Scientist: The target is a bacterial DUF2241 domain-containing protein.

Target sequence: MMAGIKDLNELLNSMQPELVDEAFVFCSVAGRLEQYLQLEPIATFKEPEGITLVLTKDKADEAGLNYEGVFRQITLTVHSSLQAVGLIAAVSTKLASKGISANVIAAYYHDHIFVSLEQAEQALLALKKLSNESIF

Starting minibinder: GLEEIIAVARELLRRARENPDPDLDEQRRLLREQAEAAGRNPELRRVATSQRALVRYLDHYAAPESEEDRAAWRELIIERAETHLEVVRSQ

A model of the two together, with the target as the first chain:
Amino acid sequence: MMAGIKDLNELLNSMQPELVDEAFVFCSVAGRLEQYLQLEPIATFKEPEGITLVLTKDKADEAGLNYEGVFRQITLTVHSSLQAVGLIAAVSTKLASKGISANVIAAYYHDHIFVSLEQAEQALLALKKLSNESIF
Amino acid sequence: GLEEIIAVARELLRRARENPDPDLDEQRRLLREQAEAAGRNPELRRVATSQRALVRYLDHYAAPESEEDRAAWRELIIERAETHLEVVRSQ
């Protein structure tokens, strides 16, 4: 397994954004994480206010959980180094220029961008064009 | 069957890779039909979802806001079709 890419131009040229088919929601729940593992959260984050769970919309609905919006996930399929500089900034800046709010989860292998359900294909197109125009 | 699903996706890839401005309407129609059929089978839910995603990209390609957008959608279609083939073959 090769180490992640650090060079911004290489990252942008090879990031190949991919829109994940499922819809996701962000929930905040009380108690212990173990209580929610059967919902198969794709991400969790402990906060003083509760545990953030990123779940498919279907799982959250089945469990009766509250959330404030429905999102789609765009995965940047390039393997970025956790120490890489600039990729999230470039992505977030491009999406902001289109009026698109982005929630980023920077995972071990890839960065994952969560955007509103309604703006997902617009966001995907914007990131593809960023990749095509990336000469820095 | 799965062979027919693979064949449509492979032809889509071939046409999109070989021509910078391909006509993809036939593949769009076939994929839409396949997605409807696969959607009726719970064991093919991932395949049907993937087919519907590819159809949405093809819808954008068919009615782009500019030629630049059309070209970007062609590239996205190639990448998505490769992913789609992986989904199908993992069934």

Colleague: All the structures and binding outcomes here are computed predictions, not measurements.

Scientist: The first step changes the binder's threonine 83 to arginine. The threonine, in helix 4, only grazes the target's Glu18. What happens?

Colleague: Predicted affinity is higher, and this design becomes the baseline. Arg83 lies against Glu18 and forms a salt bridge with it. The long, positive side chain probably reaches an acidic group that the short threonine cannot use.

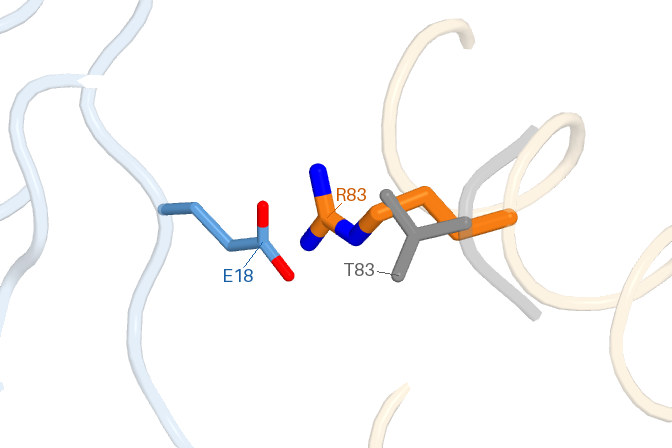
Threonine 83 to arginine, with the old side chain in gray, the new one in orange and the target's Glu18 in blue. The close-ups each come from a single predicted structure, whose polar contacts are dashed; the description keeps to bonds found in a majority of the models.

Scientist: In the same helix, Leu76 rests against the target's Leu124 and Lys128. What about leucine 76 to phenylalanine?

Colleague: That is expected to be a much weaker binder, so the leucine stays. No reliable bound arrangement emerges, which leaves no new contacts to interpret. My inference is that a rigid aromatic ring is too bulky for the space against the target's helix.

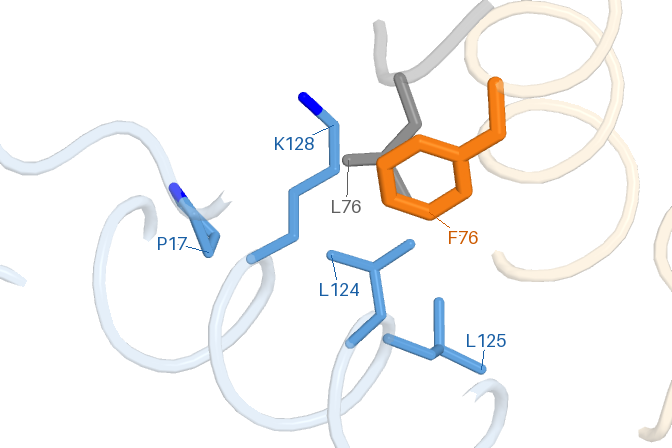
Leucine 76 to phenylalanine, with the target's Pro17, Leu124, Leu125 and Lys128.

Scientist: Glu68, also in helix 4, touches the target's Lys129 and makes a salt bridge with it, but sits near the like charge of the target's Glu133. How does glutamate 68 to methionine fare?

Colleague: Predicted affinity is far lower, and the baseline is unchanged. Met68 still touches Lys129 but cannot pair with its charge. Any relief from repulsion seems to be outweighed by putting a hydrophobic side chain among charged neighbours.

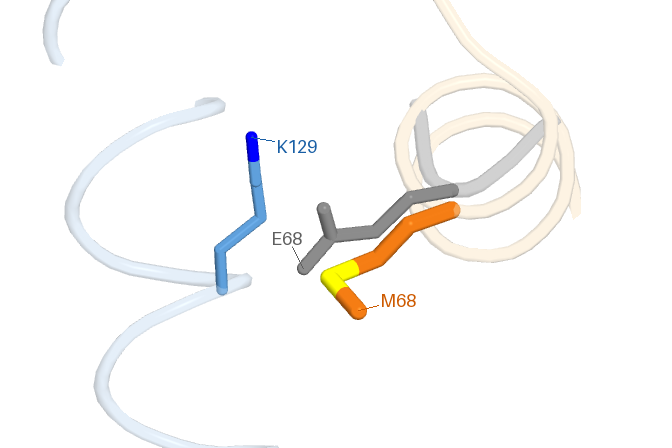
Glutamate 68 to methionine, beside the target's Lys129.

Scientist: And glutamate 68 to arginine, reversing the charge next to those same target residues, Lys129 and Glu133?

Colleague: It is a poorer predicted binder than the baseline, so Glu68 remains. Arg68 touches both residues and forms a salt bridge with Glu133, but now places a positive charge near Lys129. Either charge meets an attraction and a repulsion here, and the balance apparently favors glutamate.

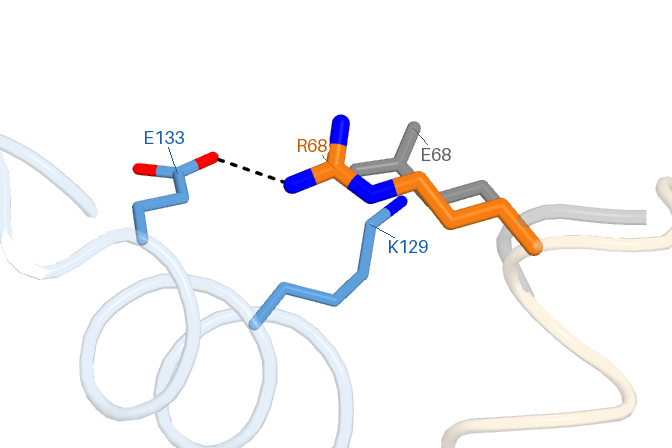
Glutamate 68 to arginine, with the target's Lys129 and Glu133.

Scientist: Farther along helix 4, Glu79 has a salt bridge to the target's Lys128. What does glutamate 79 to glutamine do?

Colleague: The result is expected to be a stronger binder and becomes the baseline. Gln79 hydrogen-bonds to the backbone of the target's Pro17. An amide can donate a hydrogen bond where a carboxylate cannot, which may explain the gain. It comes despite losing that salt bridge, along with the binder's Glu68 bridge to the target's Lys129 and its Glu75 hydrogen bond to the target's Asn132.

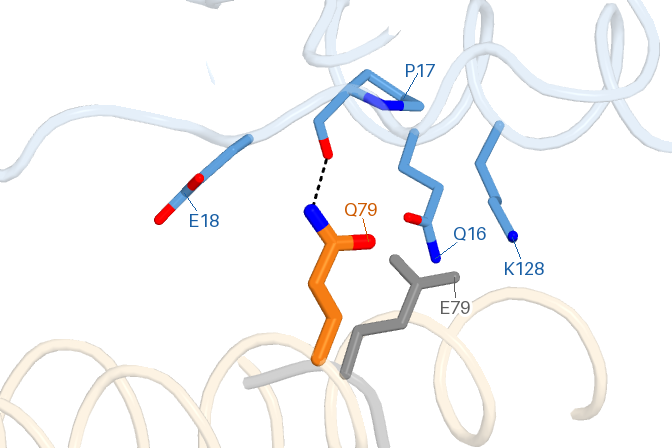
Glutamate 79 to glutamine, with the target's Gln16, Pro17, Glu18 and Lys128.

Scientist: The next step is arginine 52 to glutamine, in helix 3. The arginine has no consistent contact with the target.

Colleague: Predicted affinity is about the same, and the substitution is not kept. Gln52 finds no lasting partner either, which probably explains why the charge matters so little.

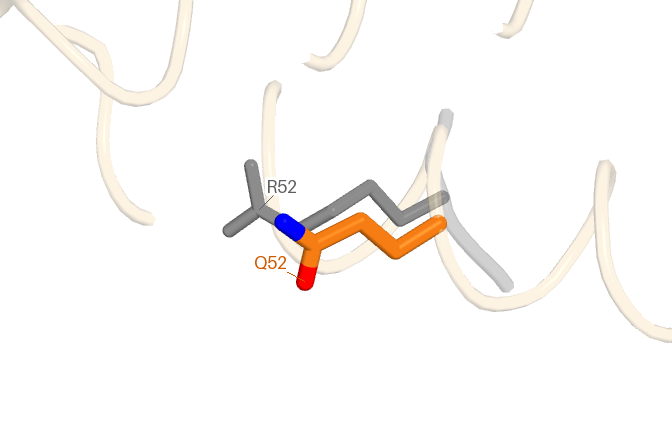
Arginine 52 to glutamine, with no target residue near enough to draw.

Scientist: Back in helix 4, Arg80 forms a salt bridge with Asp21, in a loop of the target. What follows from arginine 80 to asparagine?

Colleague: A much poorer predicted binder, so Arg80 stays. Asn80 makes no stable contact with the target. Being short and neutral, it presumably lacks both the reach and the charge to engage that aspartate.

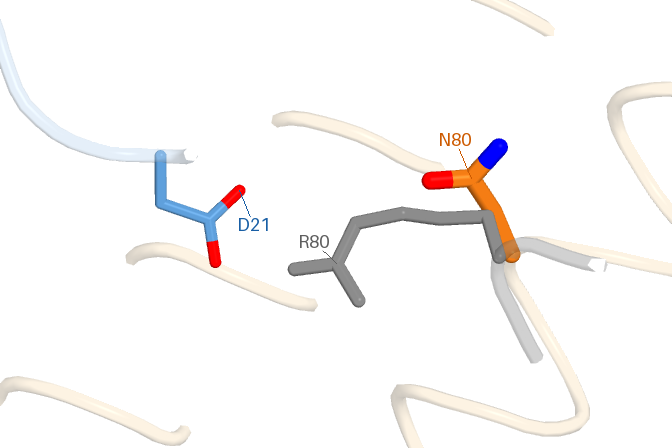
Arginine 80 to asparagine, with the target's Asp21.

Scientist: Asp69 in helix 4 lies against the target's Leu125 and forms a salt bridge with its Lys129. Suppose we change aspartate 69 to valine.

Colleague: Predicted affinity is far lower, and the baseline keeps Asp69. The variant cannot be placed on the target with confidence. Valine might seem a good neighbour for a leucine, but it cannot pair with Lys129, and that loss is a plausible cause.

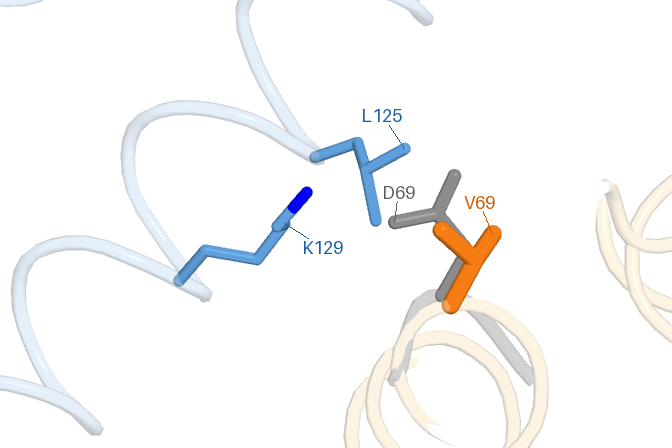
Aspartate 69 to valine, overlaid on the earlier design's pose, with the target's Leu125 and Lys129.

Scientist: What about asparagine 19 to aspartate? That asparagine is in a binder loop and has no regular partner on the target.

Colleague: Predicted affinity is essentially unchanged, so the baseline stands. Asp19 also stays clear of the target, and its added charge is probably too distant to matter.

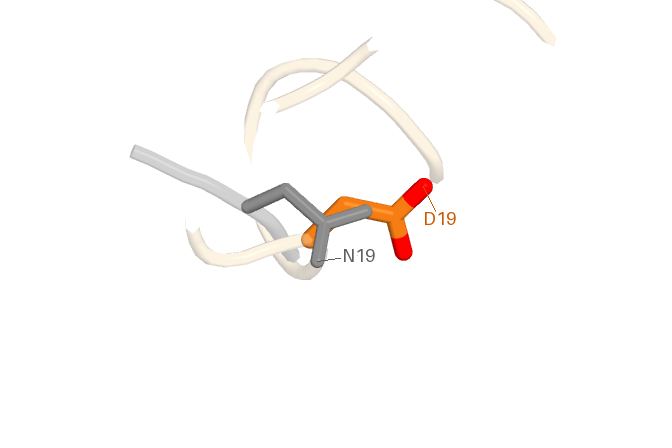
Asparagine 19 to aspartate, with no target residue close enough to show.

Scientist: Arg83 in helix 4 still has its salt bridge to the target's Glu18. How does arginine 83 to lysine compare?

Colleague: It is an equally good predicted binder, more or less, and Arg83 is retained. Lys83 only brushes Glu18, while the binder's His60 gains contact with the target's Glu121. Since both basic residues fare alike and threonine does less well, a long, positive side chain near Glu18 may matter more than a precise salt bridge.

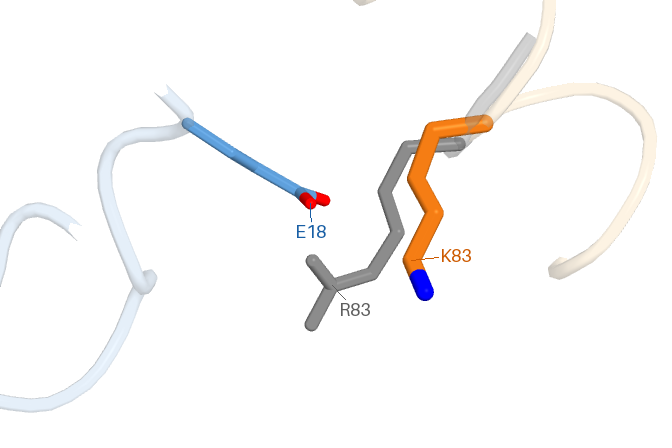
Arginine 83 to lysine, beside the target's Glu18.

Scientist: In this baseline, the binder's Glu68 touches the target's Lys129 without a salt bridge and remains near its Glu133. What happens with glutamate 68 to valine?

Colleague: The variant is expected to be a far weaker binder and is set aside. It has no dependable bound pose. Both hydrophobic replacements cost more than arginine does, which suggests that this site prefers a charged side chain even without the bridge. Valine's poor fit to helices may add to the cost.

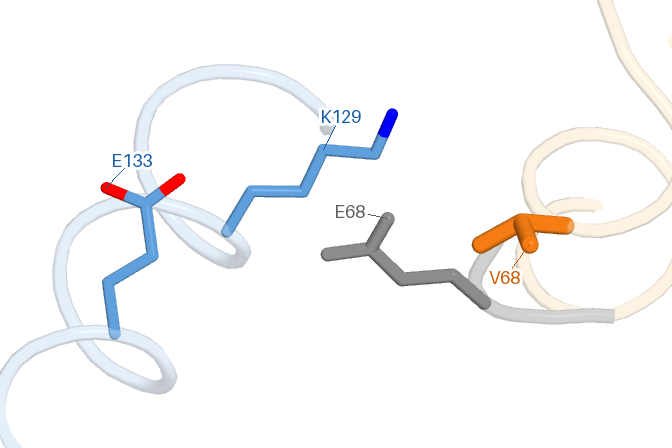
Glutamate 68 to valine, with the target's Lys129 and Glu133.

Scientist: Now take leucine 76 to isoleucine, where helix 4 meets the target's Leu124 and Lys128.

Colleague: This is a better predicted binder, and it becomes the baseline. Ile76 keeps both contacts and adds the target's Leu125, while the binder's Glu75 regains its hydrogen bond to the target's Asn132. Isoleucine is the size of leucine but branches closer to the backbone, so it probably fits this patch more snugly without the bulk of phenylalanine.

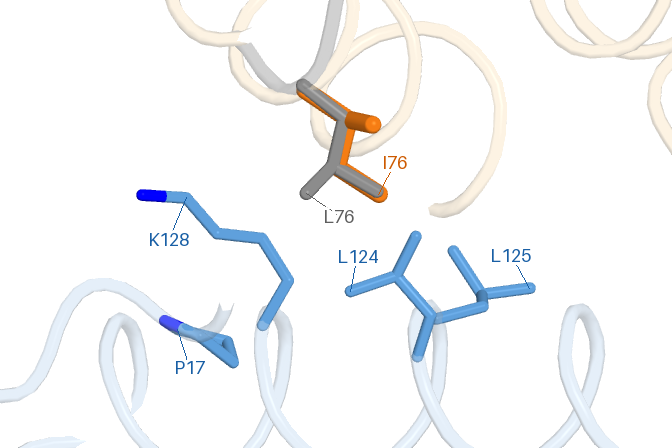
Leucine 76 to isoleucine, with the target's Pro17, Leu124, Leu125 and Lys128.

Scientist: One helical turn away, the binder's Arg80 pairs with the target's Asp21. What does arginine 80 to proline give?

Colleague: Much lower predicted affinity, so the arginine remains. No convincing complex is modelled. Proline removes the charge and lacks the backbone hydrogen that a helix relies on, so it may also distort helix 4, which carries most of the interface.

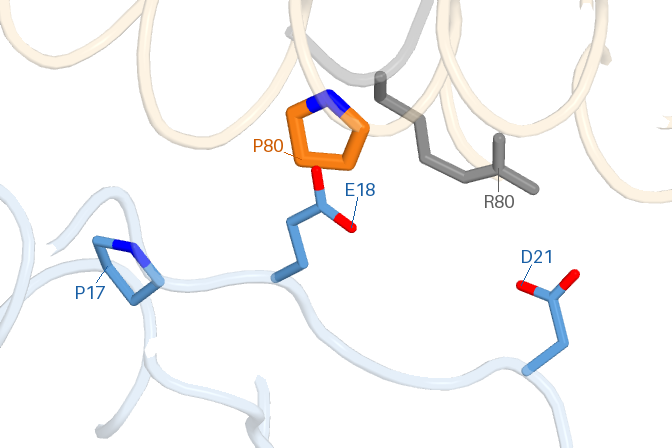
Arginine 80 to proline, overlaid on the earlier design's pose, with the target's Pro17, Glu18 and Asp21.

Scientist: Thr49 in helix 3 also sits against the target's Asp21. How about threonine 49 to valine?

Colleague: It is expected to bind about as strongly, and Thr49 stays. Val49 makes the same contact. The two side chains have similar shapes, so the hydroxyl appears to contribute little.

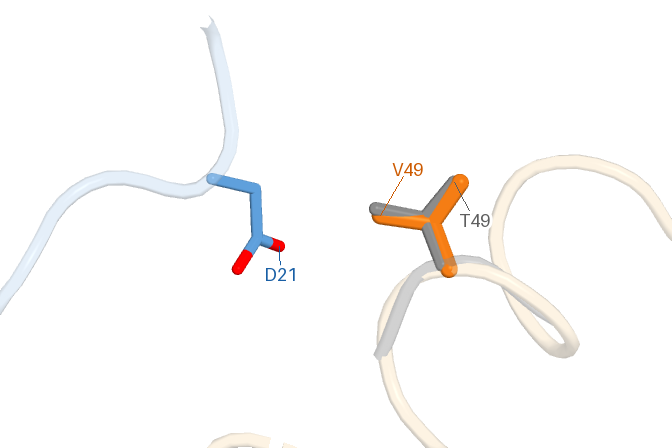
Threonine 49 to valine, beside the target's Asp21.

Scientist: The binder has its own Asp21, in a loop with no persistent target contact. What is the effect of aspartate 21 to asparagine?

Colleague: Predicted affinity hardly moves, and the baseline stays as it is. Asn21 does not engage the target either. The hydrogen bond from the binder's Glu75 to the target's Asn132 disappears, which suggests that this bond is dispensable.

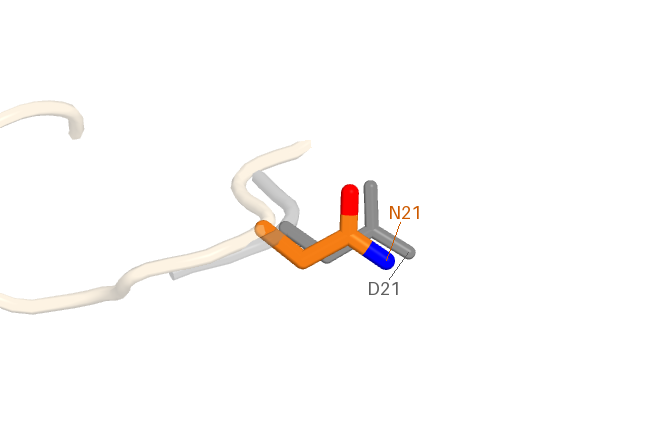
The binder's aspartate 21 to asparagine, with no target residue within drawing range.

Scientist: His60 in helix 3 hydrogen-bonds to the target's Glu121. This step changes histidine 60 to threonine.

Colleague: That makes a far poorer predicted binder, so His60 is kept. Thr60 scarcely reaches Glu121. Threonine can donate a hydrogen bond too, but it is probably too short to do so across this gap.

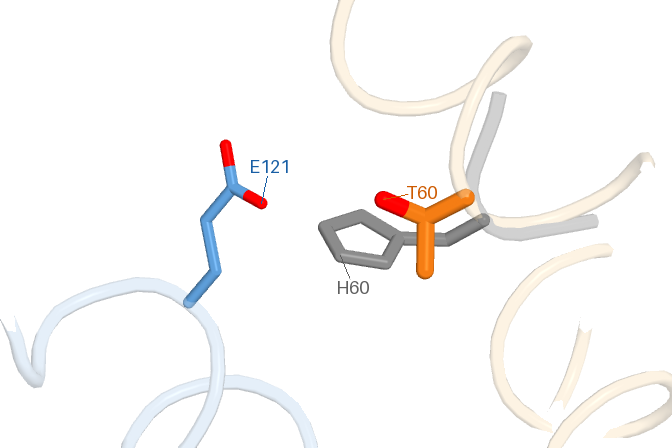
Histidine 60 to threonine, with the target's Glu121.

Scientist: Trp73 in helix 4 lies across the target's Glu121 and Leu125. What about tryptophan 73 to phenylalanine?

Colleague: Predicted affinity is much lower, and the tryptophan stays. Phe73 touches the same residues, but the binder shifts. Its His60 moves its hydrogen bond from the target's Glu121 to Gln122, its Ala53 meets the target's Asp21, and its Glu68 leaves the target's Lys129 and Glu133. The larger ring probably holds the binder in the position that suits its other contacts.

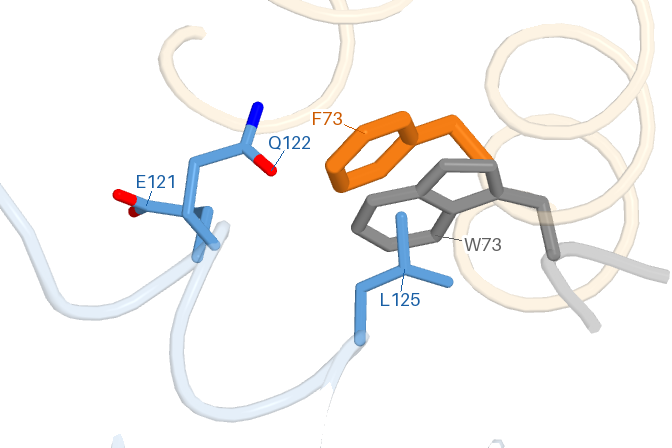
Tryptophan 73 to phenylalanine, with the target's Glu121, Gln122 and Leu125.

Scientist: Its neighbour in helix 4, Ala72, only skims the target's Leu125, Lys128 and Lys129. What happens with alanine 72 to glycine?

Colleague: The design is expected to be a weaker binder, so Ala72 remains. Gly72 still skims Leu125 and Lys128, though no longer Lys129. So small a contact change explains little, and glycine may instead make the helix less stable.

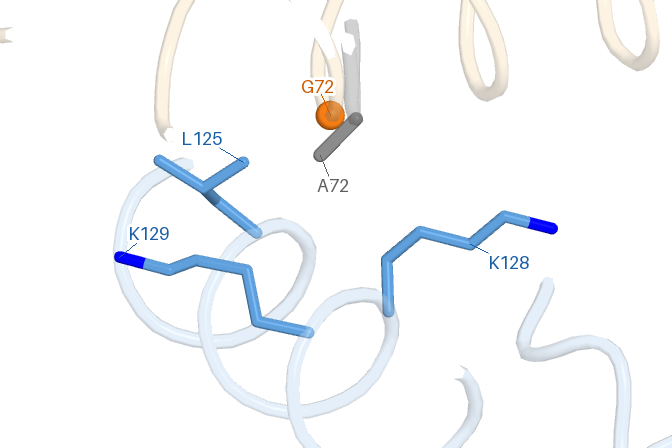
Alanine 72 to glycine, with the target's Leu125, Lys128 and Lys129.

Scientist: And arginine 80 to methionine, at the salt bridge between helix 4 and the target's Asp21?

Colleague: Predicted affinity is lower, and the baseline keeps Arg80. Met80 has no lasting target contact, and the binder's Glu75 loses its hydrogen bond to the target's Asn132. Methionine suits a helix better than asparagine or proline, perhaps explaining the smaller penalty, but all three give up the salt bridge.

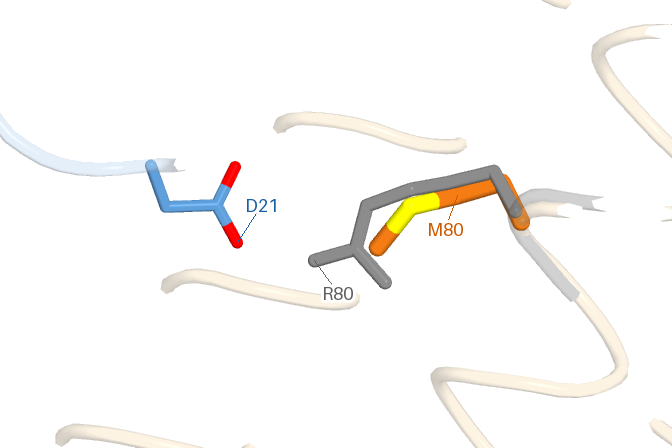
Arginine 80 to methionine, with the target's Asp21.

Scientist: Which design is best overall?

Colleague: The one combining threonine 83 to arginine, glutamate 79 to glutamine and leucine 76 to isoleucine. Its predicted affinity is far higher than the starting design's, and its interface is modelled with confidence.

Final sequence: GLEEIIAVARELLRRARENPDPDLDEQRRLLREQAEAAGRNPELRRVATSQRALVRYLDHYAAPESEEDRAAWREIIIQRAERHLEVVRSQ

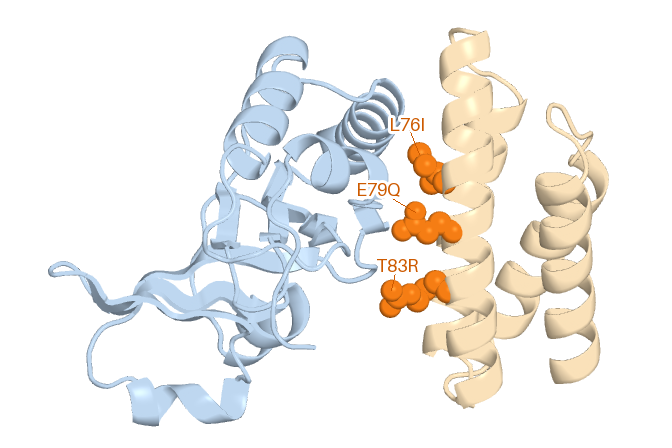
The final complex, with the target in pale blue, the binder in pale orange and the side chains that differ from the start as orange spheres.

Scientist: So what does this target want from a binder?

Colleague: The predictions favor a closely fitted hydrophobic centre on helix 4, with isoleucine at 76 against the target's Leu124, Leu125 and Lys128, and tryptophan at 73 over its Glu121 and Leu125. Alongside, they favor arginine at 80 for the target's Asp21, arginine or lysine at 83 for its Glu18, and glutamine at 79, which in the final model hydrogen-bonds to the target's Glu18 and the backbone of its Gln16 and Pro17.

They also favor acidic residues at binder positions 68 and 69, near the target's Lys129, and histidine at 60 to reach its Glu121. The binder's Arg56, Tyr57 and Glu75 make contacts too, but no step tests them. The changes to avoid, on these predictions, are hydrophobic residues at 68 or 69, an aromatic ring at 76, smaller side chains at 60 or 73, loss of the charge at 80, and glycine or proline within helix 4.